# An antibody interface with a DUF6913 domain-containing protein

How does an antibody cover a surface on which exposed hydrophobic groups sit among charged ones? Burying the former is favorable, but stripping water from the latter is costly unless a polar partner takes its place. This is the problem posed by our target, a DUF6913 domain-containing protein from Flavobacterium limi.

Target sequence: MFLNYLKDFFIKKTLKNNLLNVKKEVFTSNVQTIGLLIDESDFSYSKLIIDELILNGITPGNIKVVVYRNKFRDKEEYEFPTFTKKHIDWNGEIKLPFLTEFIETEFDLLISYYDVQKPTLKLITNQSKAKFKVGFASIDKNINRWMINTSLSNYKLFVFELFKYLKNIK

Starting antibody Fv: VH: EVQLVESGGGLVQPGGSLRLSCAASGFTDFDFRQHWVRKAPGKGLEWVARISAFYEEIRYADSVKGRFTISADTSKNTAYLQMNSLRAEDTAVYYCSRKDWWTFAGADYWGQGTLVTVSS VL: DIQMTQSPSSLSASVGDRVTITCRASQDSRRKTAWYQEKPGKAPKLLIYSARYLQSGVPSRFSGSRSGTDFTLTISSLQPEDFATYYCQQNRKFRFTFGQGTKVEIK

Structure prediction before any mutation:
Amino acid sequence: MFLNYLKDFFIKKTLKNNLLNVKKEVFTSNVQTIGLLIDESDFSYSKLIIDELILNGITPGNIKVVVYRNKFRDKEEYEFPTFTKKHIDWNGEIKLPFLTEFIETEFDLLISYYDVQKPTLKLITNQSKAKFKVGFASIDKNINRWMINTSLSNYKLFVFELFKYLKNIK
Amino acid sequence: EVQLVESGGGLVQPGGSLRLSCAASGFTDFDFRQHWVRKAPGKGLEWVARISAFYEEIRYADSVKGRFTISADTSKNTAYLQMNSLRAEDTAVYYCSRKDWWTFAGADYWGQGTLVTVSS
Amino acid sequence: DIQMTQSPSSLSASVGDRVTITCRASQDSRRKTAWYQEKPGKAPKLLIYSARYLQSGVPSRFSGSRSGTDFTLTISSLQPEDFATYYCQQNRKFRFTFGQGTKVEIK
């Protein structure tokens, strides 16, 4: 679809400019608030990841979730705020209120749970004001501060390695 | 402080109409998701209708479909329930309810209710 | 539509008793089940969400569990403030369904 190509083009241009001009700051302290940006286009891991976070001592009410999907499913109820590429402006700008609020929130930790590079998801991770950003090793190394080498389906290993890292940097 | 305040209840004859309002304050998001739930005398809780402004989704219970219309004015942070062709069985306390969809735990907010009495 | 059948419709119990309320869904609802407490003249209060998670500010004597289409609310040691009507609720396809309620009365 040509409109999607234009969106991807402008998003990639914004990402290139942001990565060239912004230095990320690493913050290491006790994690209380978590943002979860997750791609659920193929399978829904959000509740499974949340279960693992709670098992590692995170208070459920301190977890905010935003879900990306390639398309909405007909007659499906989404438990968390969910968006598609259609919700990004023609020029690649993010104007959706819950995404803007998510980006502006200074989470202690942002988990970017996508292992396939999608410009929209990378832009949100890049623009987030979270103090510390973690994601998959398959994503450009300049997007997240810490990267975990596993697959999307191996959410238990992902959370285990994350908290192993967080404990070591105290 | 987060608050939901219902208004517009009262006494009405069968076949009449009422418009309920649910004014929200202390909410900062734009994704307006609101429900109406009622409790009739001697009966349990019954879901009536929901609106999600962002997803443009409206749903009604079968018992009110075609007679009730839910709407929202997001600029006023207010949801409405237009009730037409009222029947005795619509007599209930009507609550508005809203969830915080941002957190997994989800804060659950309710008003104190407004009484609707449908009687000759 | 999913039907929620709650059991029992009422029960009598003493302070300190263990109370169990069961709710059966006509179809698999997964983890989209909640439990509410209702007292006369007050709005319903959320106790348990997603079948098993305790809502903030709710005492730990409340717990929820799921086995297939059966959902259980348990009060491990009943307190005077727990005498109320309890509802299971399910959300599917943007529709909400309440059970008919269970009234917990003092013995």

All structures and outcomes here come from computation, and none has been confirmed by experiment. Antibody residues are labelled HC (heavy chain) or LC (light chain), unlabelled residues belong to the target, and numbering is sequential along each chain. Every step modifies the baseline, meaning the best design so far.

## The rim of the interface

Step 1 combines F to L at HC position 30, T to L at HC position 103 and R to S at LC position 31. HC F30 rests on P97, HC T103 lies against K64, and LC R31 forms a salt bridge with D51, close to the positive K47. The combination is predicted to weaken binding. No reliable complex emerges; losing the salt bridge may matter, but the substitutions cannot be separated.

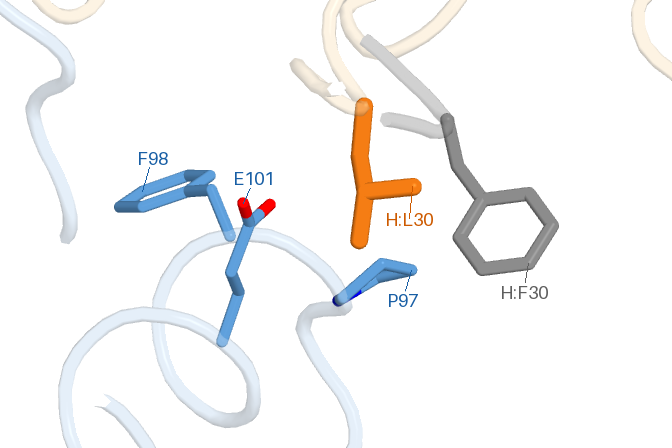
F to L at HC position 30 beside P97, F98 and E101, with the old side chain gray, the new one orange and target residues blue. Here and below, any dashes link polar atoms that lie close in one sampled model; the discussion ignores those that don't recur across predictions.

Step 2 changes T to W at HC position 103, the CDR-H3 neighbor of K64. Computed binding is essentially unchanged, so the baseline stays. The indole reaches N62, I63, K64 and F107, which suggests that there is room here but that extra contact need not pay.

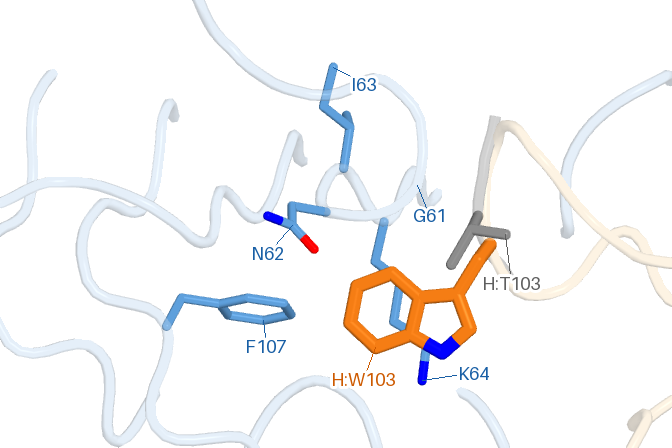
T to W at HC position 103, with G61, N62, I63, K64 and F107.

Step 3 makes Y to S at LC position 53 and N to S at LC position 91. LC Y53 hydrogen bonds to D51 and leans on I54, while LC N91 meets E77. The pair underperforms in silico and cannot be placed with confidence. Serine is plausibly too short to maintain these contacts.

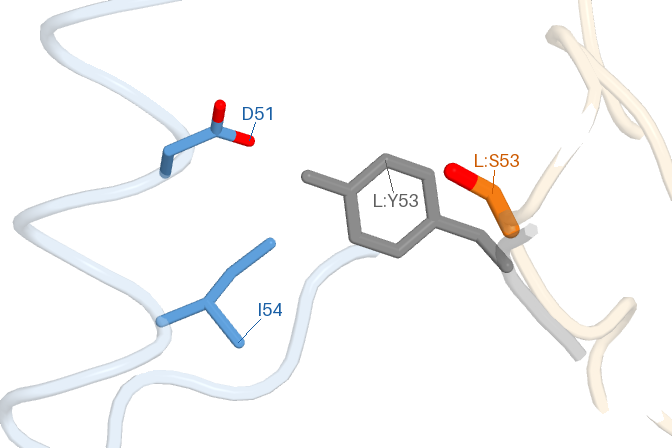
Y to S at LC position 53 near D51 and I54, with the variant superimposed on the earlier design's pose.

## CDR-H3 and CDR-H1

Step 4 introduces W to N at HC position 101 and F to L at HC position 104. HC W101 covers E79 and P81. HC F104 sits among I50, I54, P60 and F80, and its backbone hydrogen bonds to that of I63. Computed binding goes up, and both substitutions enter the baseline.

HC N101 only grazes E79, F80 and P81, while HC L104 keeps I50 and F80. Nearby, HC W102 gains V66 and HC T103 gains I63. Smaller side chains may let the loop settle more comfortably, although neither substitution can claim the gain alone.

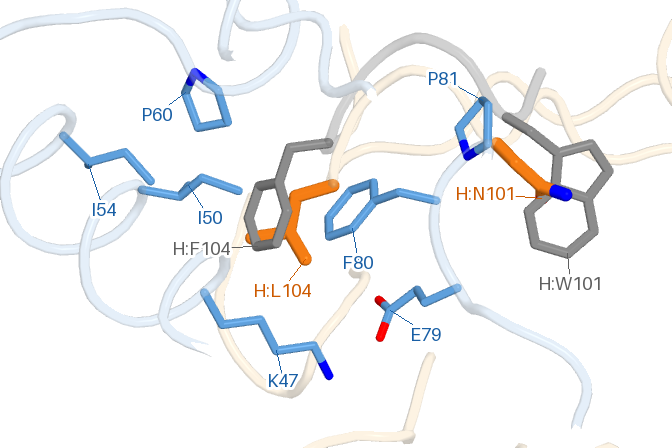
F to L at HC position 104 and W to N at HC position 101, with I50, I54, P60, E79, F80 and P81.

Step 5 is D to S at HC position 31, a CDR-H1 residue without a persistent target partner. This is predicted to strengthen binding and is carried forward. The serine has no persistent partner either, so contacts do not explain the result. Removing a negative charge near an acid-rich site is one possibility.

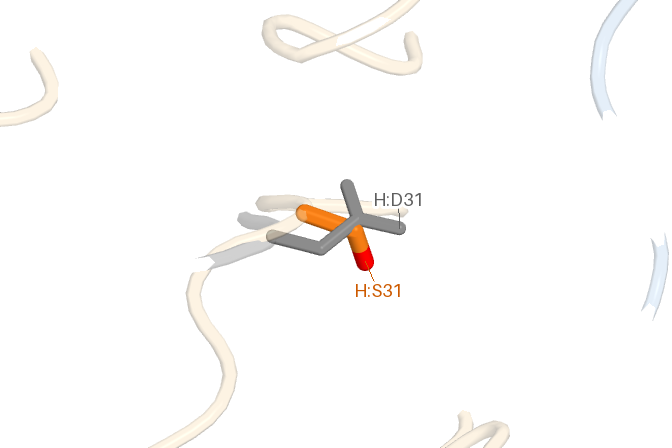
D to S at HC position 31, with no target residue close enough to be drawn.

Step 6 tries L to Y at HC position 104, where the leucine now lightly brushes K47, I50, E79 and F80. Computed binding goes down sharply, leaving no dependable binding arrangement. Phenylalanine fitted here earlier, so the hydroxyl, with its added length and polarity beside a hydrophobic patch, is a likelier culprit than the ring.

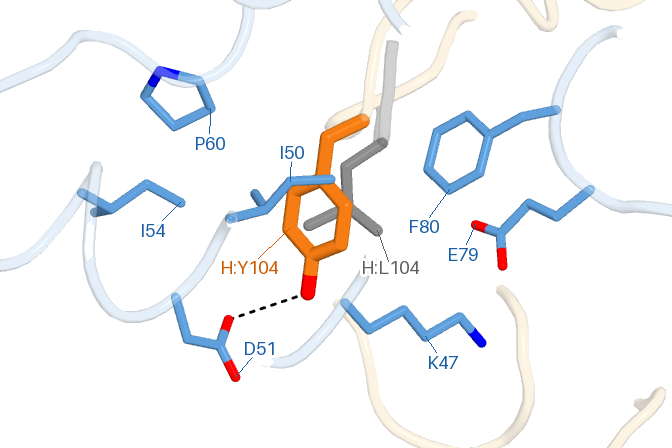
L to Y at HC position 104, with K47, I50, I54, P60, E79 and F80.

Step 7 joins F to N at HC position 30, W to I at HC position 102 and K to N at LC position 32. HC F30 touches F98, and LC K32 pairs with E79 near K47. HC W102 nestles among K64, V66, P81, F98, E101 and F102, with a backbone hydrogen bond to V65.

The set is expected to reduce affinity greatly, and its position on the target becomes uncertain. Isoleucine probably cannot fill the indole's space, but the other substitutions also remove interacting groups.

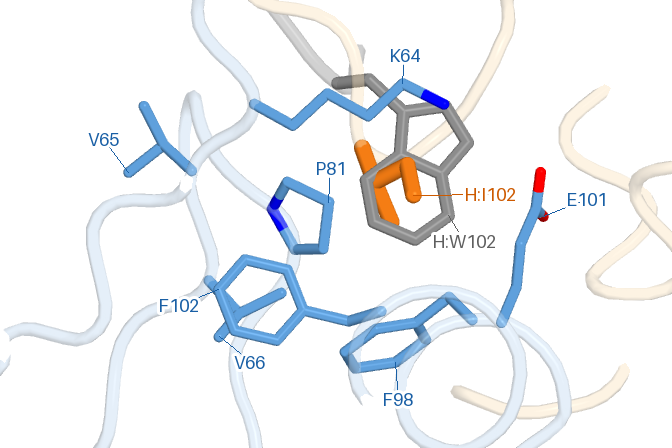
W to I at HC position 102, with K64, V65, V66, P81, F98, E101 and F102.

## CDR-H2 and the tip of CDR-H3

Step 8 pairs Y to H at HC position 55 with T to Q at HC position 103. HC Y55 contacts F72, E77, Y78 and T82 and hydrogen bonds to the backbone of F80 and T82. HC T103 adjoins G61 and K64. The variant underperforms badly in silico and yields no trustworthy complex. Histidine may offer too little hydrophobic surface, though glutamine could share the blame.

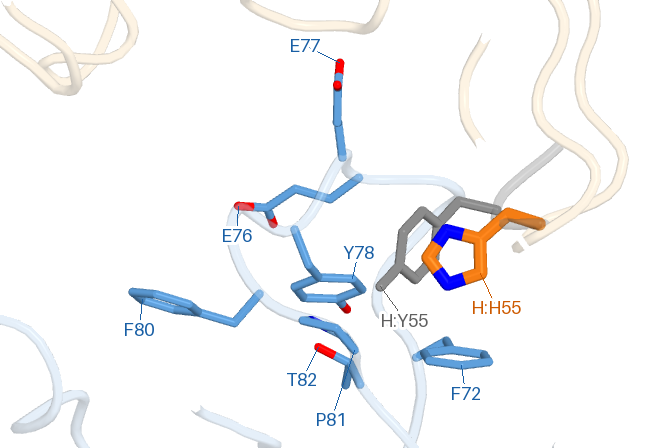
Y to H at HC position 55, with F72, E77, Y78, F80 and T82.

Step 9 changes only F to H at HC position 54, whose ring lies against F72, H87 and F98. The substitution is predicted to weaken binding. Histidine contacts H87, L96 and F98 and even hydrogen bonds to the T82 backbone, while HC W102 loses P81. The new bond apparently fails to repay the burial of a more polar ring.

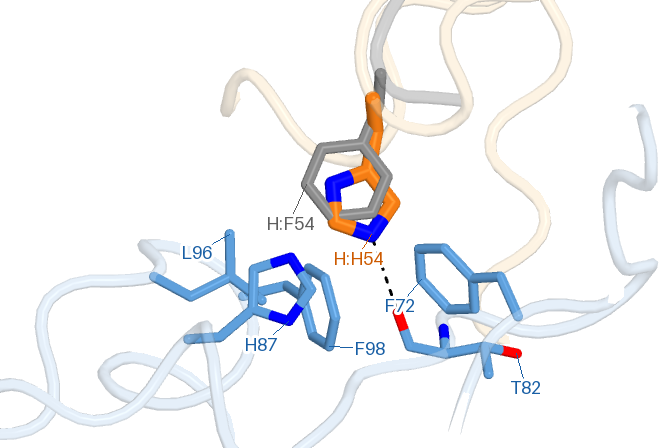
F to H at HC position 54, with F72, T82, H87, L96 and F98.

Step 10 puts T to E at HC position 103, next to G61 and K64. Computed binding drops steeply, and no convincing pose is found. One might expect a salt bridge with K64, but the carboxylate would also lie near E79 and F80, where repulsion and loss of water could outweigh it.

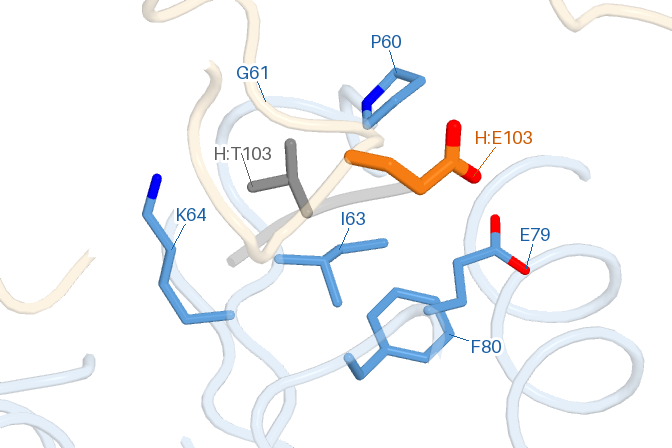
T to E at HC position 103, with G61, I63, K64, E79 and F80.

Step 11 combines E to I at HC position 57 with T to Y at HC position 103. HC E57 runs along K75, E76 and E77, hydrogen bonding to the backbone of K75 and E76; HC T103 still borders G61 and K64. A large reduction in affinity is expected.

HC I57 keeps E76 and E77 but cannot make the hydrogen bonds, and HC Y103 merely skims G61, I63, K64 and F80. Since tryptophan was tolerated there, bulk alone is an unlikely explanation, and the lost bonds may contribute.

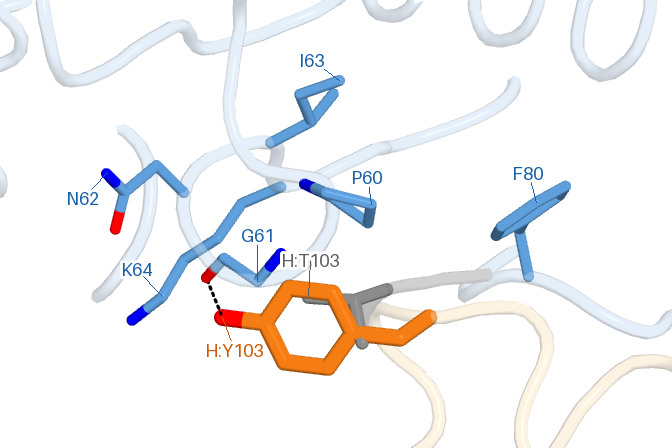
T to Y at HC position 103, with G61, I63, K64 and F80.

## The acidic loop and the helix bearing K47 and D51

Step 12 makes F to W at HC position 30, R to G at LC position 52 and F to L at LC position 94. The original residues respectively touch F98, form a salt bridge with D51, and cover E77, Y78 and E79. Computed binding goes down.

HC W30 adds P81, but LC G52 has no partner, LC L94 shifts to K75 and E77, and HC Y55 loses its bond to F80. The missing salt bridge and a looser hold on the acidic loop could both be responsible.

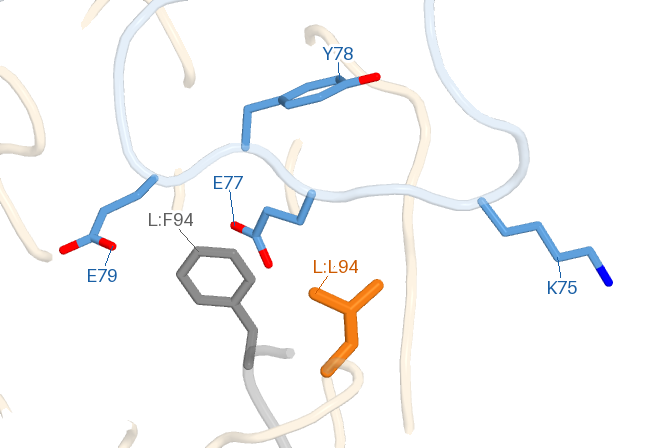
F to L at LC position 94, with K75, E77, Y78 and E79.

Step 13 tests Y to D at HC position 55, replacing the ring that contacts F72, E77, Y78 and T82 and bonds to the loop's backbone. It underperforms in silico. Aspartate finds no lasting partner, and HC R33 loses a salt bridge with E77. A short, negative side chain seems poorly suited to these aromatic and acidic neighbors.

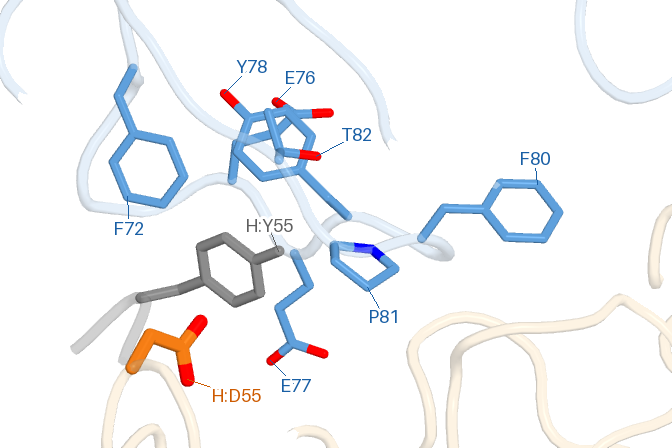
Y to D at HC position 55, with F72, E76, E77, Y78, F80 and T82.

Step 14 brings together T to P at HC position 103, R to D at LC position 30 and K to Y at LC position 32. HC T103 touches G61 and K64, LC R30 has no regular partner, and LC K32 pairs with E79 while sitting near the similarly charged K47. Together they are expected to enhance affinity, and all three join the baseline.

LC D30 forms a salt bridge with K47, which LC Y32 touches only lightly. HC P103 lies against E79 and F80, and HC W102 gains a hydrogen bond to E101 while losing its backbone bond to V65. Better charge matching around K47 and a stiffer CDR-H3 are both plausible causes.

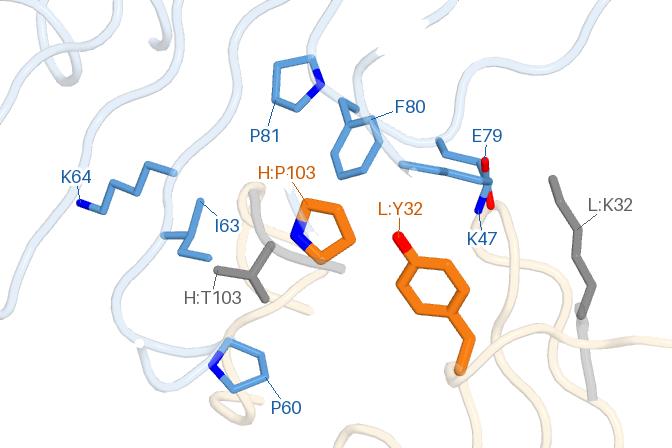
T to P at HC position 103 and K to Y at LC position 32, with K47, K64, E79 and F80.

## Around E77 and F80

Step 15 comprises S to Y at HC position 52, E to I at HC position 57 and L to Y at HC position 104. HC S52 makes no consistent contact, HC E57 now just brushes E76 and E77, and HC L104 sits among I50, P60, I63 and F80. The trio is predicted to weaken binding.

HC Y52 grazes E77 and Y78, and HC I57 meets E77. HC Y104 hydrogen bonds to E79 and keeps its hydrophobic neighbors except I63. The result agrees with step 6, without isolating that tyrosine.

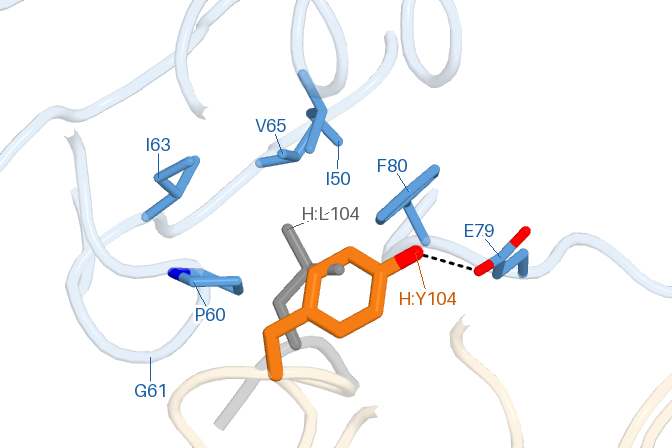
L to Y at HC position 104, with I50, P60, I63, E79 and F80.

Step 16 makes Y to L at HC position 55, E to P at HC position 57 and Y to W at LC position 53. HC Y55 contacts F72 and Y78 and bonds to the T82 backbone, HC E57 skims E76 and E77, and LC Y53 rests on P60. Computed binding holds about level, and the baseline is retained.

HC L55 keeps only F72, HC P57 meets K75, and LC W53 spans T59 and P60. Gains may offset losses, or hydrophobic contact with F72 may supply much of what HC position 55 needs.

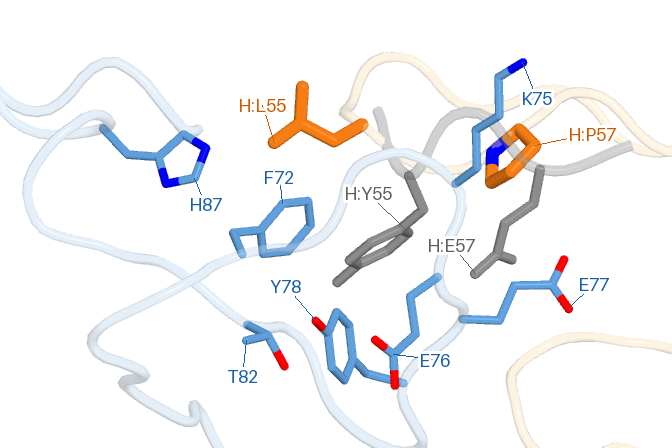
Y to L at HC position 55 and E to P at HC position 57, with F72, K75, E76, E77, Y78 and T82.

Step 17 combines R to D at HC position 59, L to T at HC position 104 and Y to M at LC position 32. HC R59 forms a salt bridge with E77, HC L104 occupies the patch around I50 and F80, and LC Y32 lightly touches K47 and E79. Computed binding falls markedly.

None of the new residues holds a target contact, and HC W102 loses F98 and E101. Reversing a charge that faces E77 and shrinking a hydrophobic anchor probably both hurt.

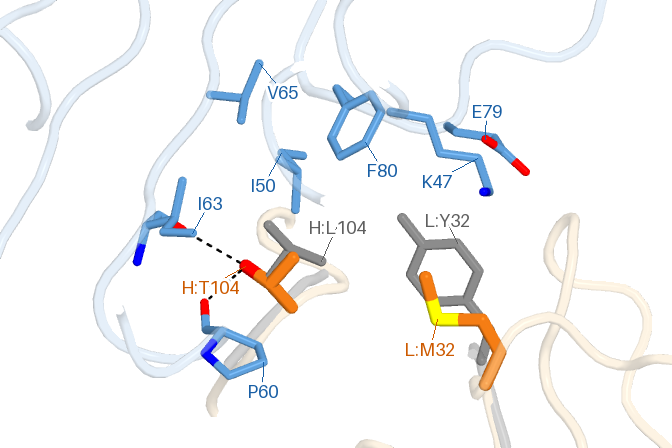
L to T at HC position 104 and Y to M at LC position 32, with K47, I50, P60, I63, E79 and F80.

## The whole interface

The best design is that of step 14, carrying HC S31, N101, P103 and L104 with LC D30 and Y32. It far outperforms the starting antibody in silico, though its modelled interface is only moderately certain.

Final sequences: VH: EVQLVESGGGLVQPGGSLRLSCAASGFTDFSFRQHWVRKAPGKGLEWVARISAFYEEIRYADSVKGRFTISADTSKNTAYLQMNSLRAEDTAVYYCSRKDNWPLAGADYWGQGTLVTVSS VL: DIQMTQSPSSLSASVGDRVTITCRASQDSDRYTAWYQEKPGKAPKLLIYSARYLQSGVPSRFSGSRSGTDFTLTISSLQPEDFATYYCQQNRKFRFTFGQGTKVEIK

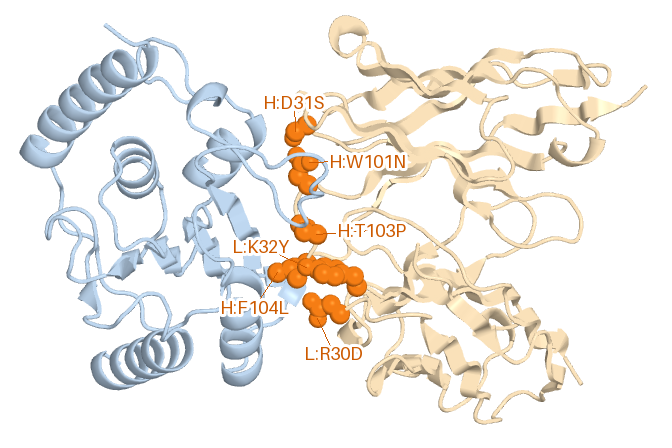
The final complex, with the target pale blue, the antibody pale orange and side chains that differ from the start as orange spheres.

The predictions favor hydrophobic anchors ringed by matched charges. Tryptophan at HC position 102 occupies the pocket around V66, F98 and F102, although it was never varied alone. Leucine at HC position 104 suits I50, P60, I63 and F80, and phenylalanine at HC position 54 suits H87, L96 and F98. HC position 55 appears to need a hydrophobic group against F72, with tyrosine adding a bond to T82.

Around these anchors, the modelled interface places HC R50 and R59 against E77, LC R31 against D51 and LC D30 against K47. Serine is preferred to aspartate at HC position 31. HC N101, HC P103 and LC Y32 are supported only in combination with other substitutions.

The clearest things to avoid, by these predictions, are glutamate at HC position 103, aspartate at HC position 55, histidine at HC position 54 and tyrosine at HC position 104. At this site, an added hydrogen bond or a larger side chain is no guarantee of stronger computed binding.